Interviewer: The target is the zinc-dependent sulfurtransferase SufU: MKLEQMYQEVILDHYKNPQHAGLRTPFDAEVHHINTSCGDEVTLRVRLSGDRSTVEDISYDAQGCSISQASTSVMAEELIGQPVESAFAKLGEFEKMVTSRGELEGDEDLIGDGIAFAGVSRYPARVKCALLGWKAFEAAVLDAGVSQSSHDRPDDRPADSPAPDVAHREDPLPDNARPTERTAQ

The starting design is a 92-residue minibinder: SAAALEAAFAYFLREFLALIREAKRKGASIPELDRELVRFGEDVMKFLNRRQQRTFEKYYSYLRKIVKKDGNTMTIEEYEELFEFVLRRLKP

The two are predicted to dock like this:
Amino acid sequence: MKLEQMYQEVILDHYKNPQHAGLRTPFDAEVHHINTSCGDEVTLRVRLSGDRSTVEDISYDAQGCSISQASTSVMAEELIGQPVESAFAKLGEFEKMVTSRGELEGDEDLIGDGIAFAGVSRYPARVKCALLGWKAFEAAVLDAGVSQSSHDRPDDRPADSPAPDVAHREDPLPDNARPTERTAQ
Amino acid sequence: SAAALEAAFAYFLREFLALIREAKRKGASIPELDRELVRFGEDVMKFLNRRQQRTFEKYYSYLRKIVKKDGNTMTIEEYEELFEFVLRRLKP
């Protein structure tokens, strides 16, 4: 079962060394998503190409458990530079894997380091942690496509707040089904 | 050319697996095998493109951490499984 240890190393590395973190301008849409049962949250920005066909940048500020932060890092690493259609296919594969109740290992050619989260699918509360950043990305891209506007100037006070919330929360699974903690030694 | 690079990579993949099998026959420990593969890996790196080099370094560093922690109790079969995982990440 050393392969699970490899997955834990991947998750730990993304948690400790998040890829593409920090909110950047310009951006085409910004969303704020929260998992109120455990306090995971993300503010995520997307910048698309002028014809909206390509993800040019994803930037974010994520707080919460190691699963939500590591998963958001993997998402950004995998989706930046991709055609939007490809990014949604990768999101679909990741979501299918983490909601599979342990039945699917995921397509590593499609989601890269995302396969490290396959074990999350056995823990319903962790599934929401793993999906938070990916669902925020989906919402941001849809907002950017519908709005057809750009936030070229730094401006974090939109006239309307589109931050959707989930109606209900539950805490993450408590039994230290650790995804991970690299203890300092 | 791309075809020549793929052929060289396939050759080195076979050589890696042969080294693992030989180590099993000789009863080598995993830490000993891993040290030998570090030296061999330096030769392989010159046949990888830059994306593959970064990918190899990343996943091999994870493998090295696992070996440092558990190498004395790890079987050759477990090491081979982990190493094959690293190599699969190098596919185009």
């Amino acid at each position: 079962m050393k392969l699970e240890q490899m997955y834990q190393e991947v998750i730990l590395d993304h948690y400790k060394n998040p890829q593409h973190a920090g909110l950047r301008t310009p951006f085409d849409a910004e969303v704020h998503h929260i998992n109120t049962s455990c306090g995971d949250e993300v503010t995520l920005r997307v910048r698309l190409s002028g014809d909206r066909s390509t993800v040019e940048d994803i930037s974010y500020d994520a707080q919460g458990c190691s699963i939500s932060q590591a998963s958001t890092s993997v998402m950004a690493e995998e989706l930046i530079g991709q055609p939007v259609e490809s990014a949604f296919a990768k999101l679909g594969e990741f979501e299918k894997m983490v909601t599979s109740r342990g039945e699917l290992e995921g397509d590593e050619d499609l989601i890269g380091d995302g396969i490290a989260f396959a074990g999350v699918s056995r823990y319903p509360a962790r599934v929401k942690c793993a999906l938070l950043g990916w669902k925020a990305f989906e919402a941001a891209v849809l907002d950017a496509g519908v709005s057809q506007s750009s936030h070229d100037r730094p401006d974090d006070r939109p006239a309307d707040s589109p931050a959707p919330d989930v109606a209900h929360r539950e805490d993450p699974l408590p039994d230290n089904a650790r995804p991970t903690e690299r203890t300092a030694q | 050319s791309a075809a020549a690079l793929e052929a060289a990579f396939a050759y080195f993949l076979r050589e890696f697996l042969a080294l693992i099998r030989e180590a099993k026959r000789k009863g080598a420990s995993i830490p000993e095998l891993d040290r030998e593969l570090v030296r061999f890996g330096e030769d392989v790196m010159k046949f990888l493109n830059r994306r593959q080099q970064r990918t190899f370094e990343k996943y091999y560093s994870y493998l090295r951490k696992i070996v440092k922690k558990d190498g004395n109790t790890m079987t050759i079969e477990e090491y081979e499984e982990l190493f094959e995982f690293v190599l699969r990440r190098l596919k185009p």

Where do they meet?

Designer: Binder helices 3 and 4 lie against the target's N-terminal helical region. There the target offers a hydrophobic patch of Leu3, Met6, Tyr7 and Val10, bordered by Lys2, Gln5, Glu9 and Asp13. Its Glu77, Glu108 and Asp113 add more negative charge nearby. Every structure and binding effect discussed here is predicted by computation, and none is measured in a laboratory.

Interviewer: Does the L82D variant outperform the starting design at binding?

Designer: No, it is predicted to underperform badly. Leu82, on binder helix 4, rests against the target's Lys2, Leu3 and Met6. With aspartate there, no reliable bound arrangement emerges. A short, charged side chain probably pays heavily for leaving water to face this largely nonpolar surface. The start remains our working design.

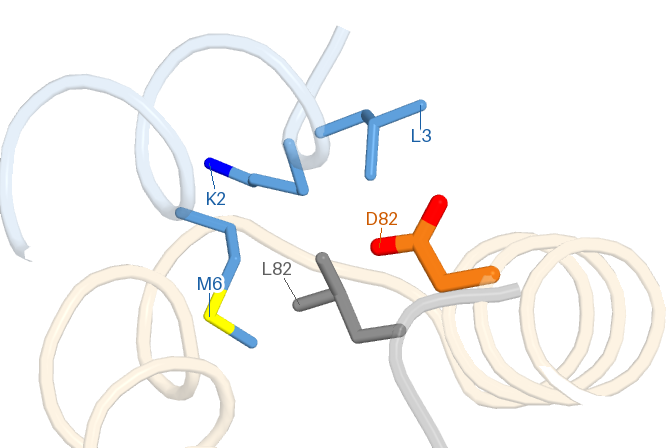
L82D is overlaid on the starting pose, with the old side chain in gray, the new one in orange, and target Lys2, Leu3 and Met6 in blue. The close-ups each come from a single predicted structure, whose polar contacts are dashed; some don't hold up in repeat predictions, and the text doesn't count them.

Interviewer: Is Y59H likely to hurt the interaction with the target?

Designer: Yes, the prediction is that it hurts a great deal. Tyr59, on binder helix 3, donates a hydrogen bond to target Asp113, and the histidine variant cannot be placed on the target with confidence. Histidine can also form hydrogen bonds, but it is shorter and may not reach that carboxylate.

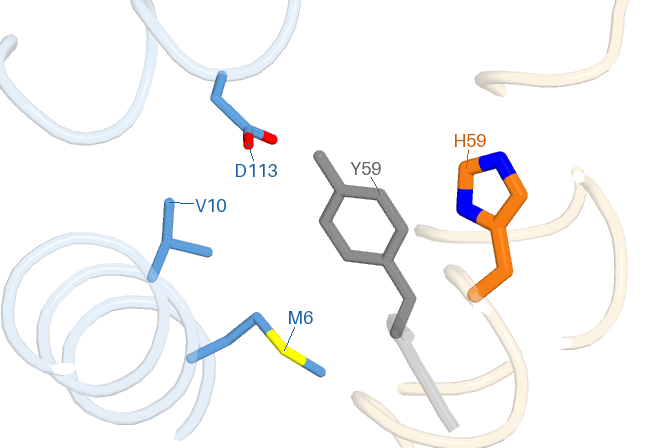
Y59H is overlaid on the starting pose beside target Met6, Val10 and Asp113.

Interviewer: What's the effect of Y62R on binding?

Designer: Strongly negative, as modelled. Tyr62, on binder helix 3, lies against target Met6, Glu9, Val10 and Asp13, and hydrogen-bonds to that aspartate. Arginine might seem suited to the acids, yet it yields no convincing complex. I infer that the target's Met6 and Val10 need a nonpolar partner here.

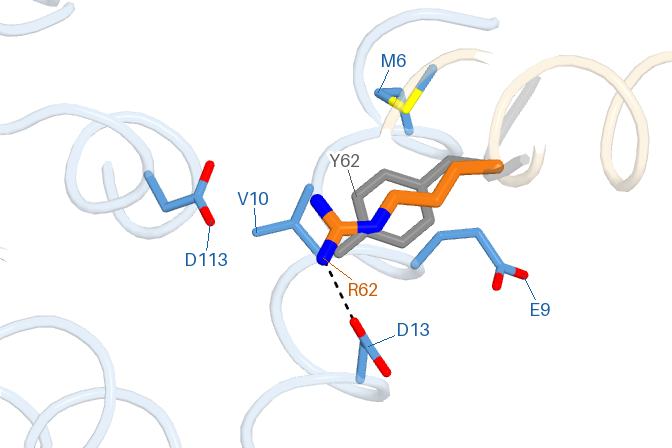
Y62R is shown with target Met6, Glu9, Val10, Asp13 and Asp113.

Interviewer: Would you expect I66K to bind less well than the working design?

Designer: Yes, much weaker binding is predicted. Ile66, one turn further along binder helix 3, touches target Gln5, Met6 and Glu9. Lysine leaves the binding geometry unresolved. Any attraction to the target's Glu9 apparently fails to replace the compact hydrophobic packing of isoleucine.

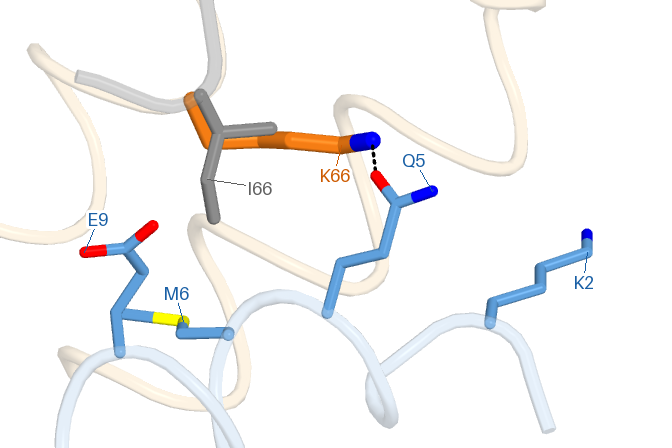
I66K is shown with target Lys2, Gln5, Met6 and Glu9.

Interviewer: Does F85R outperform the working design?

Designer: No, its computed binding is far poorer. Phe85, on binder helix 4, nestles among target Leu3, Met6, Tyr7 and Ile115. With arginine, the binder has no dependable position on the target. The likely cost is twofold: a broad aromatic surface disappears, and a charge enters hydrophobic surroundings.

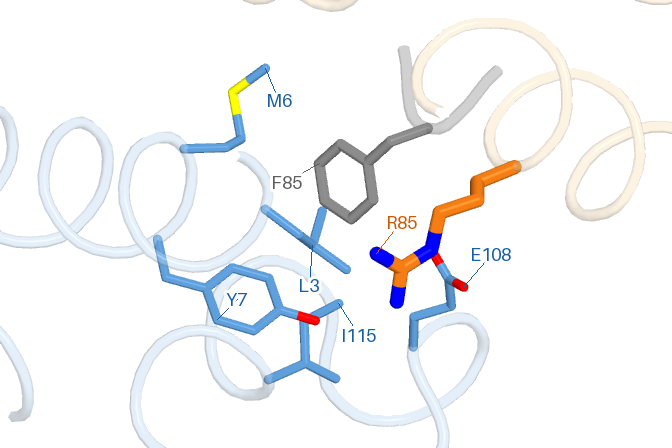
F85R is overlaid on the starting pose among target Leu3, Met6, Tyr7, Glu108 and Ile115.

Interviewer: Is L82K likely to harm the interaction?

Designer: Yes, severe harm is predicted. In place of leucine's fit against target Lys2, Leu3 and Met6, there is no credible docking. The target's Lys2 may repel the new lysine, but since aspartate also fares badly, the simpler inference is that binder position 82 needs a hydrophobic side chain.

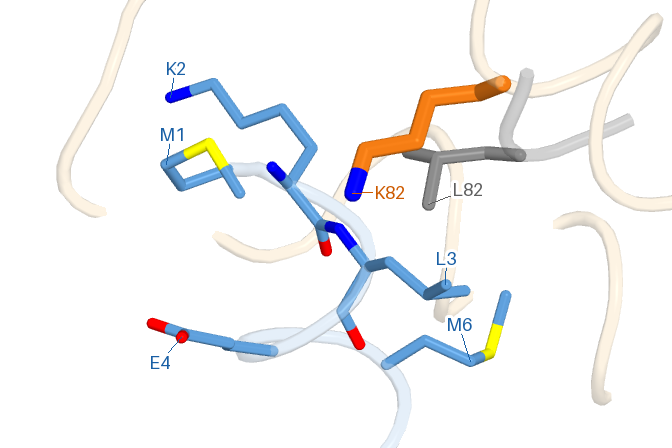
L82K is overlaid on the starting pose near target Met1, Lys2, Leu3, Glu4 and Met6.

Interviewer: What does R89L do to binding?

Designer: The predicted effect is sharply negative. Arg89, on binder helix 4, forms salt bridges with target Glu108 and Asp113 and leans on Gly112. The leucine variant gives no trustworthy complex. Leucine cannot pair with carboxylates, which suggests that this acidic part of the site calls for positive charge.

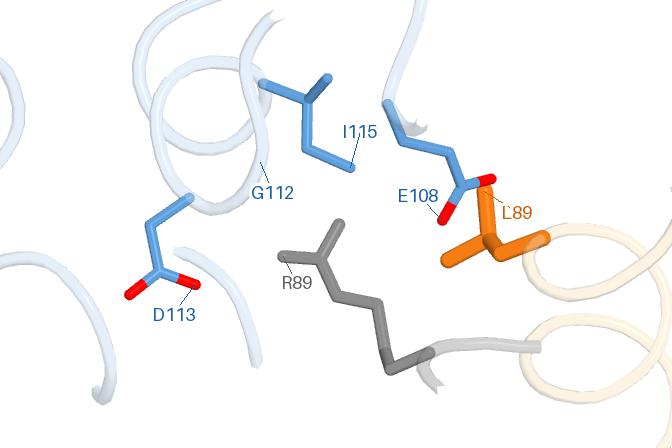
R89L is overlaid on the starting pose beside target Glu108, Gly112, Asp113 and Ile115.

Interviewer: Would you expect Y59E to bind less well than the working design?

Designer: Yes, far weaker binding is expected. Glutamate cannot ordinarily donate the hydrogen bond that binder Tyr59 gives to target Asp113, and the variant's placement becomes uncertain. Bringing a negative charge toward that aspartate probably adds repulsion.

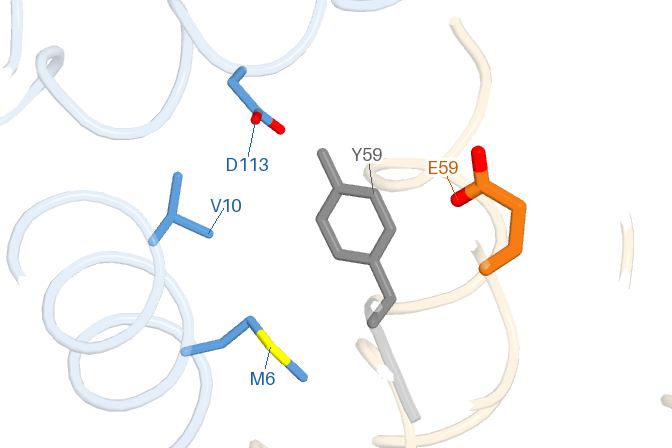
Y59E is overlaid on the starting pose beside target Met6, Val10 and Asp113.

Interviewer: Does K91Y bind better than the working design?

Designer: No, it is predicted to bind much worse. Lys91 sits in the loop at the binder's C-terminal end and makes no lasting contact with the target, yet with tyrosine there, no well-defined complex appears. The contacts don't explain this result.

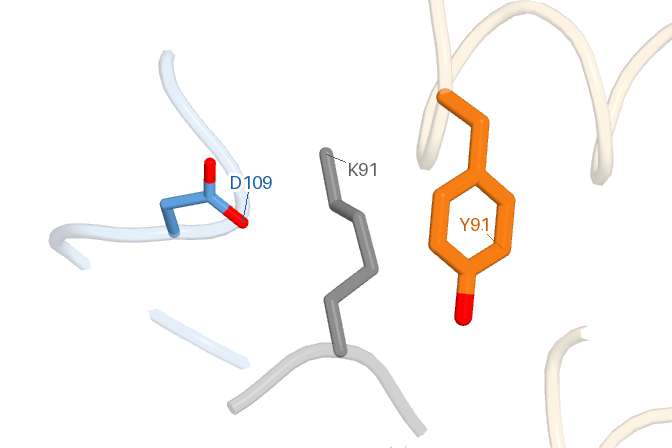
K91Y is overlaid on the starting pose, with target Asp109 drawn.

Interviewer: Is R89N likely to weaken the interaction?

Designer: Yes, greatly, according to the prediction. Asparagine is polar, but it is short and uncharged, so it cannot reproduce binder Arg89's salt bridges to target Glu108 and Asp113. As with leucine, no reliable binding mode results. Polarity alone seems insufficient, and the working design is still the starting sequence.

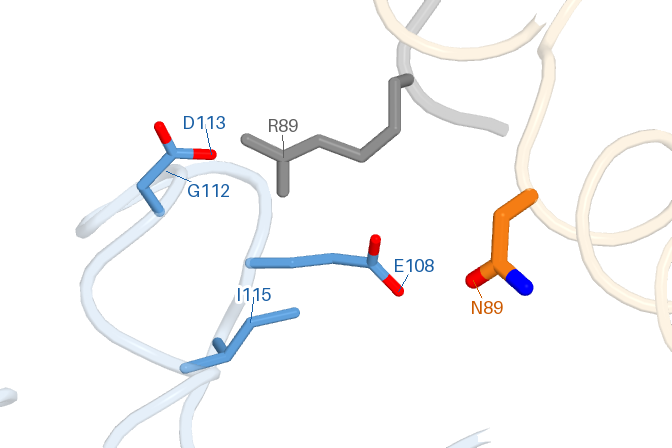
R89N is overlaid on the starting pose beside target Glu108, Gly112, Asp113 and Ile115.

Interviewer: What's the effect of Y62L on binding?

Designer: Positive, as computed. Leucine gives up tyrosine's hydrogen bond to target Asp13 but still lies against Met6, Glu9, Val10 and Asp13. Around it, binder Lys58 gains a salt bridge to target Asp13 and loses the one to Glu77. Binder Phe85 now reaches target Val10, and binder Arg88 settles against target Glu108, while binder Lys65 slips off target Glu9. The smaller hydrophobic side chain may let its neighbors seat better while keeping the patch covered. Y62L joins the working design.

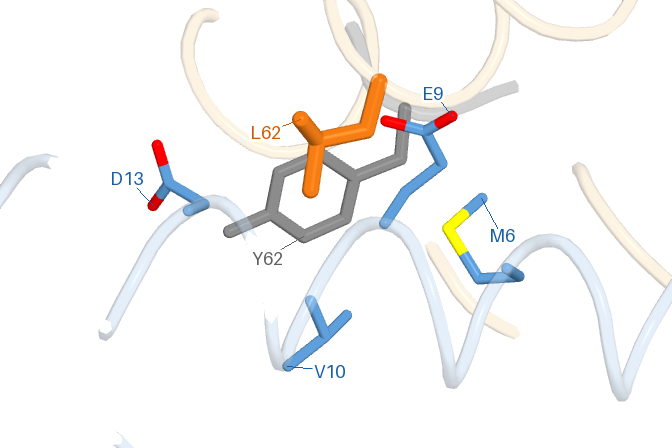
Y62L is shown against target Met6, Glu9, Val10 and Asp13.

Interviewer: Is weaker binding predicted when K58R is added?

Designer: No, better binding is predicted. Lys58, on binder helix 3, now pairs with target Asp13. Arginine keeps that salt bridge, adds another to target Glu77 and hydrogen-bonds to target His14. Its longer reach and broad guanidinium group plausibly let it engage partners that lysine cannot span at once. K58R is carried forward with Y62L.

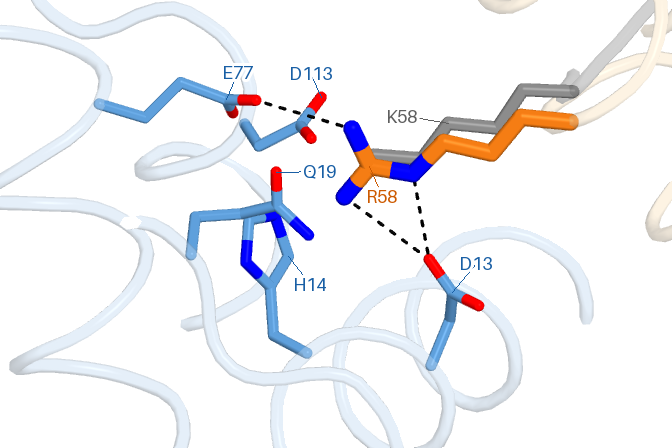
K58R is shown with target Asp13, His14, Gln19, Glu77 and Asp113.

Interviewer: Does E81I outperform this working design?

Designer: No, they are predicted to perform alike. Glu81, on binder helix 4, rests against target Leu3, whereas isoleucine only grazes it. Extra hydrophobicity seems to offer little when the side chain makes so little contact. The working design keeps Glu81.

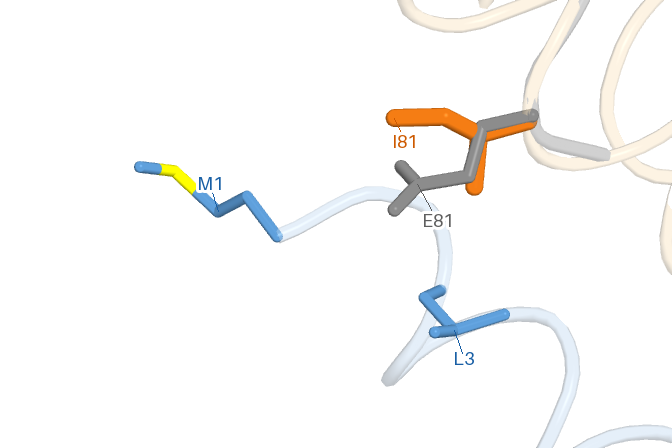
E81I is shown near target Met1 and Leu3.

Interviewer: Is R89A likely to hurt the interaction?

Designer: Yes, a large loss is predicted. Alanine removes the group that bridges to target Glu108 and Asp113, and the binder can no longer be positioned with any assurance. Together with leucine and asparagine, this points to a need for arginine's charge and reach, even with K58R/Y62L present.

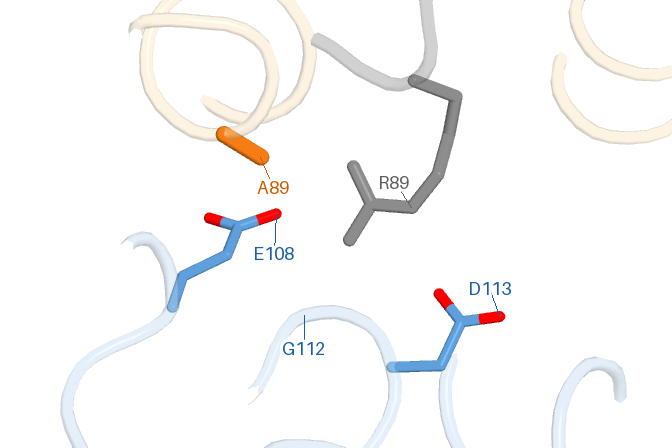
R89A is overlaid on the working design's pose beside target Glu108, Gly112 and Asp113.

Interviewer: What's the effect of L62V?

Designer: Very negative for modelled binding. Valine still meets target Met6 and Glu9 but falls short of Val10 and Asp13. Binder Phe85 also loses target Val10, and binder Ile66 loses target Glu9. Binder Arg58 now presses against target Asp13 and His14 but drops its hydrogen bond to the histidine. A new salt bridge from binder Arg51 to target Glu78 does not compensate. Valine is probably too short, so size appears to matter here as well as hydrophobicity. Leu62 stays.

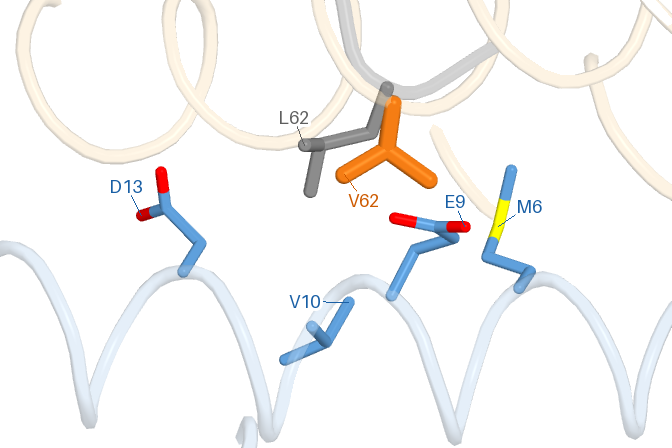
L62V is shown with target Met6, Glu9, Val10 and Asp13.

Interviewer: Would you expect Y59F to bind less well than the working design?

Designer: Yes, much weaker binding is expected. Binder Tyr59 both touches and hydrogen-bonds to target Asp113, whereas phenylalanine merely brushes target Met6. The binder shifts on the site, and its Leu82 loses contact with that methionine. Since the mutation removes only a hydroxyl, the hydrogen bond probably helps hold the binder in register, which also fits the histidine and glutamate results.

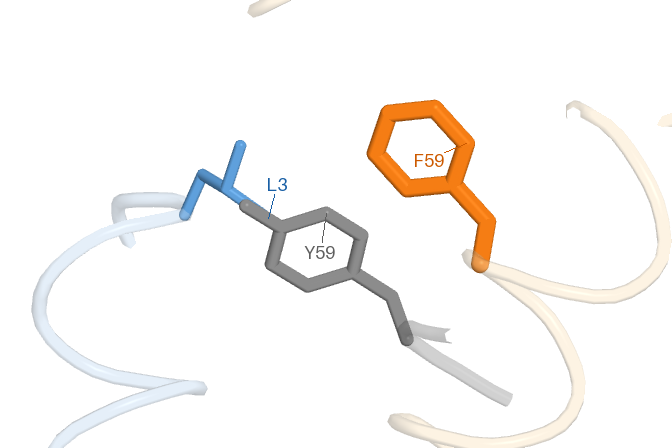
Y59F is shown with the earlier binder overlaid on the variant's pose and target Leu3 drawn.

Interviewer: Does E80R outperform the working design at binding?

Designer: Yes, it is predicted to outperform it. Neither glutamate nor arginine at this position on binder helix 4 makes a persistent target contact. Elsewhere, binder Lys65 gains a salt bridge to target Glu9, and binder Leu82 loses touch with target Leu3. A more positive binder may suit this acidic site, but the contacts offer no direct explanation. E80R is kept.

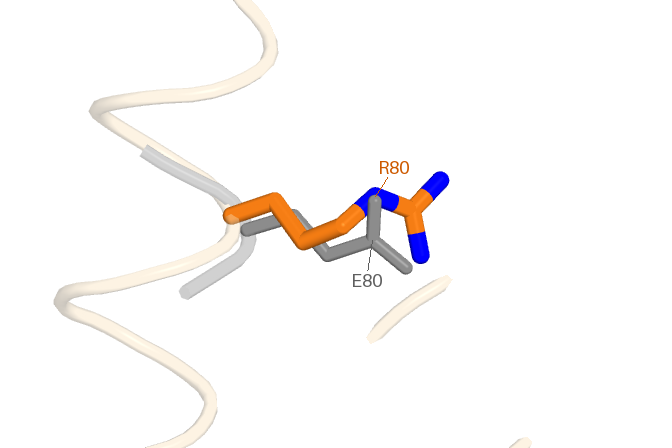
E80R is shown with no target residue close enough to be drawn.

Interviewer: Which design comes out best overall?

Designer: K58R/Y62L/E80R, which has a confidently modelled interface and is predicted to bind far better than the start. Its sequence is: SAAALEAAFAYFLREFLALIREAKRKGASIPELDRELVRFGEDVMKFLNRRQQRTFERYYSLLRKIVKKDGNTMTIEEYRELFEFVLRRLKP

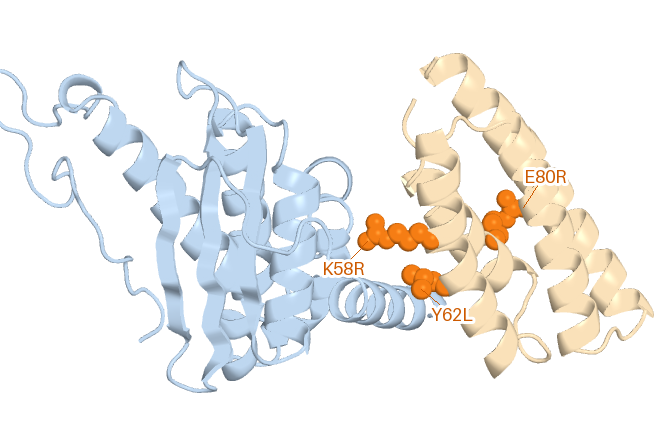
The whole complex is shown with the target in pale blue, the binder in pale orange and the K58R/Y62L/E80R side chains as orange spheres.

Interviewer: What does this target want from a binder?

Designer: The predictions favor a hydrophobic center, with binder Leu62, Ile66, Leu82 and Phe85 covering the target's patch around Met6. At binder position 62, leucine appears to fit better than the larger tyrosine and much better than the shorter valine.

Around that center, they favor long side chains that complement the target's acids. Binder Tyr59 offers its hydroxyl to target Asp113, binder Arg89 pairs with target Glu108 and Asp113, and binder Arg58 spans target Asp13, His14 and Glu77. Binder Lys65, Asp70 and Arg88 also form salt bridges, to target Glu9, Lys2 and Glu108 respectively, though no variant tests them directly. Away from the contact surface, arginine is preferred to glutamate at binder position 80.

The predictions argue against putting charge into the hydrophobic center, replacing the binder's Tyr59 even with phenylalanine, or exchanging its Arg89 for a neutral residue. They also disfavor K91Y, so a position without a target contact should not be assumed free to change.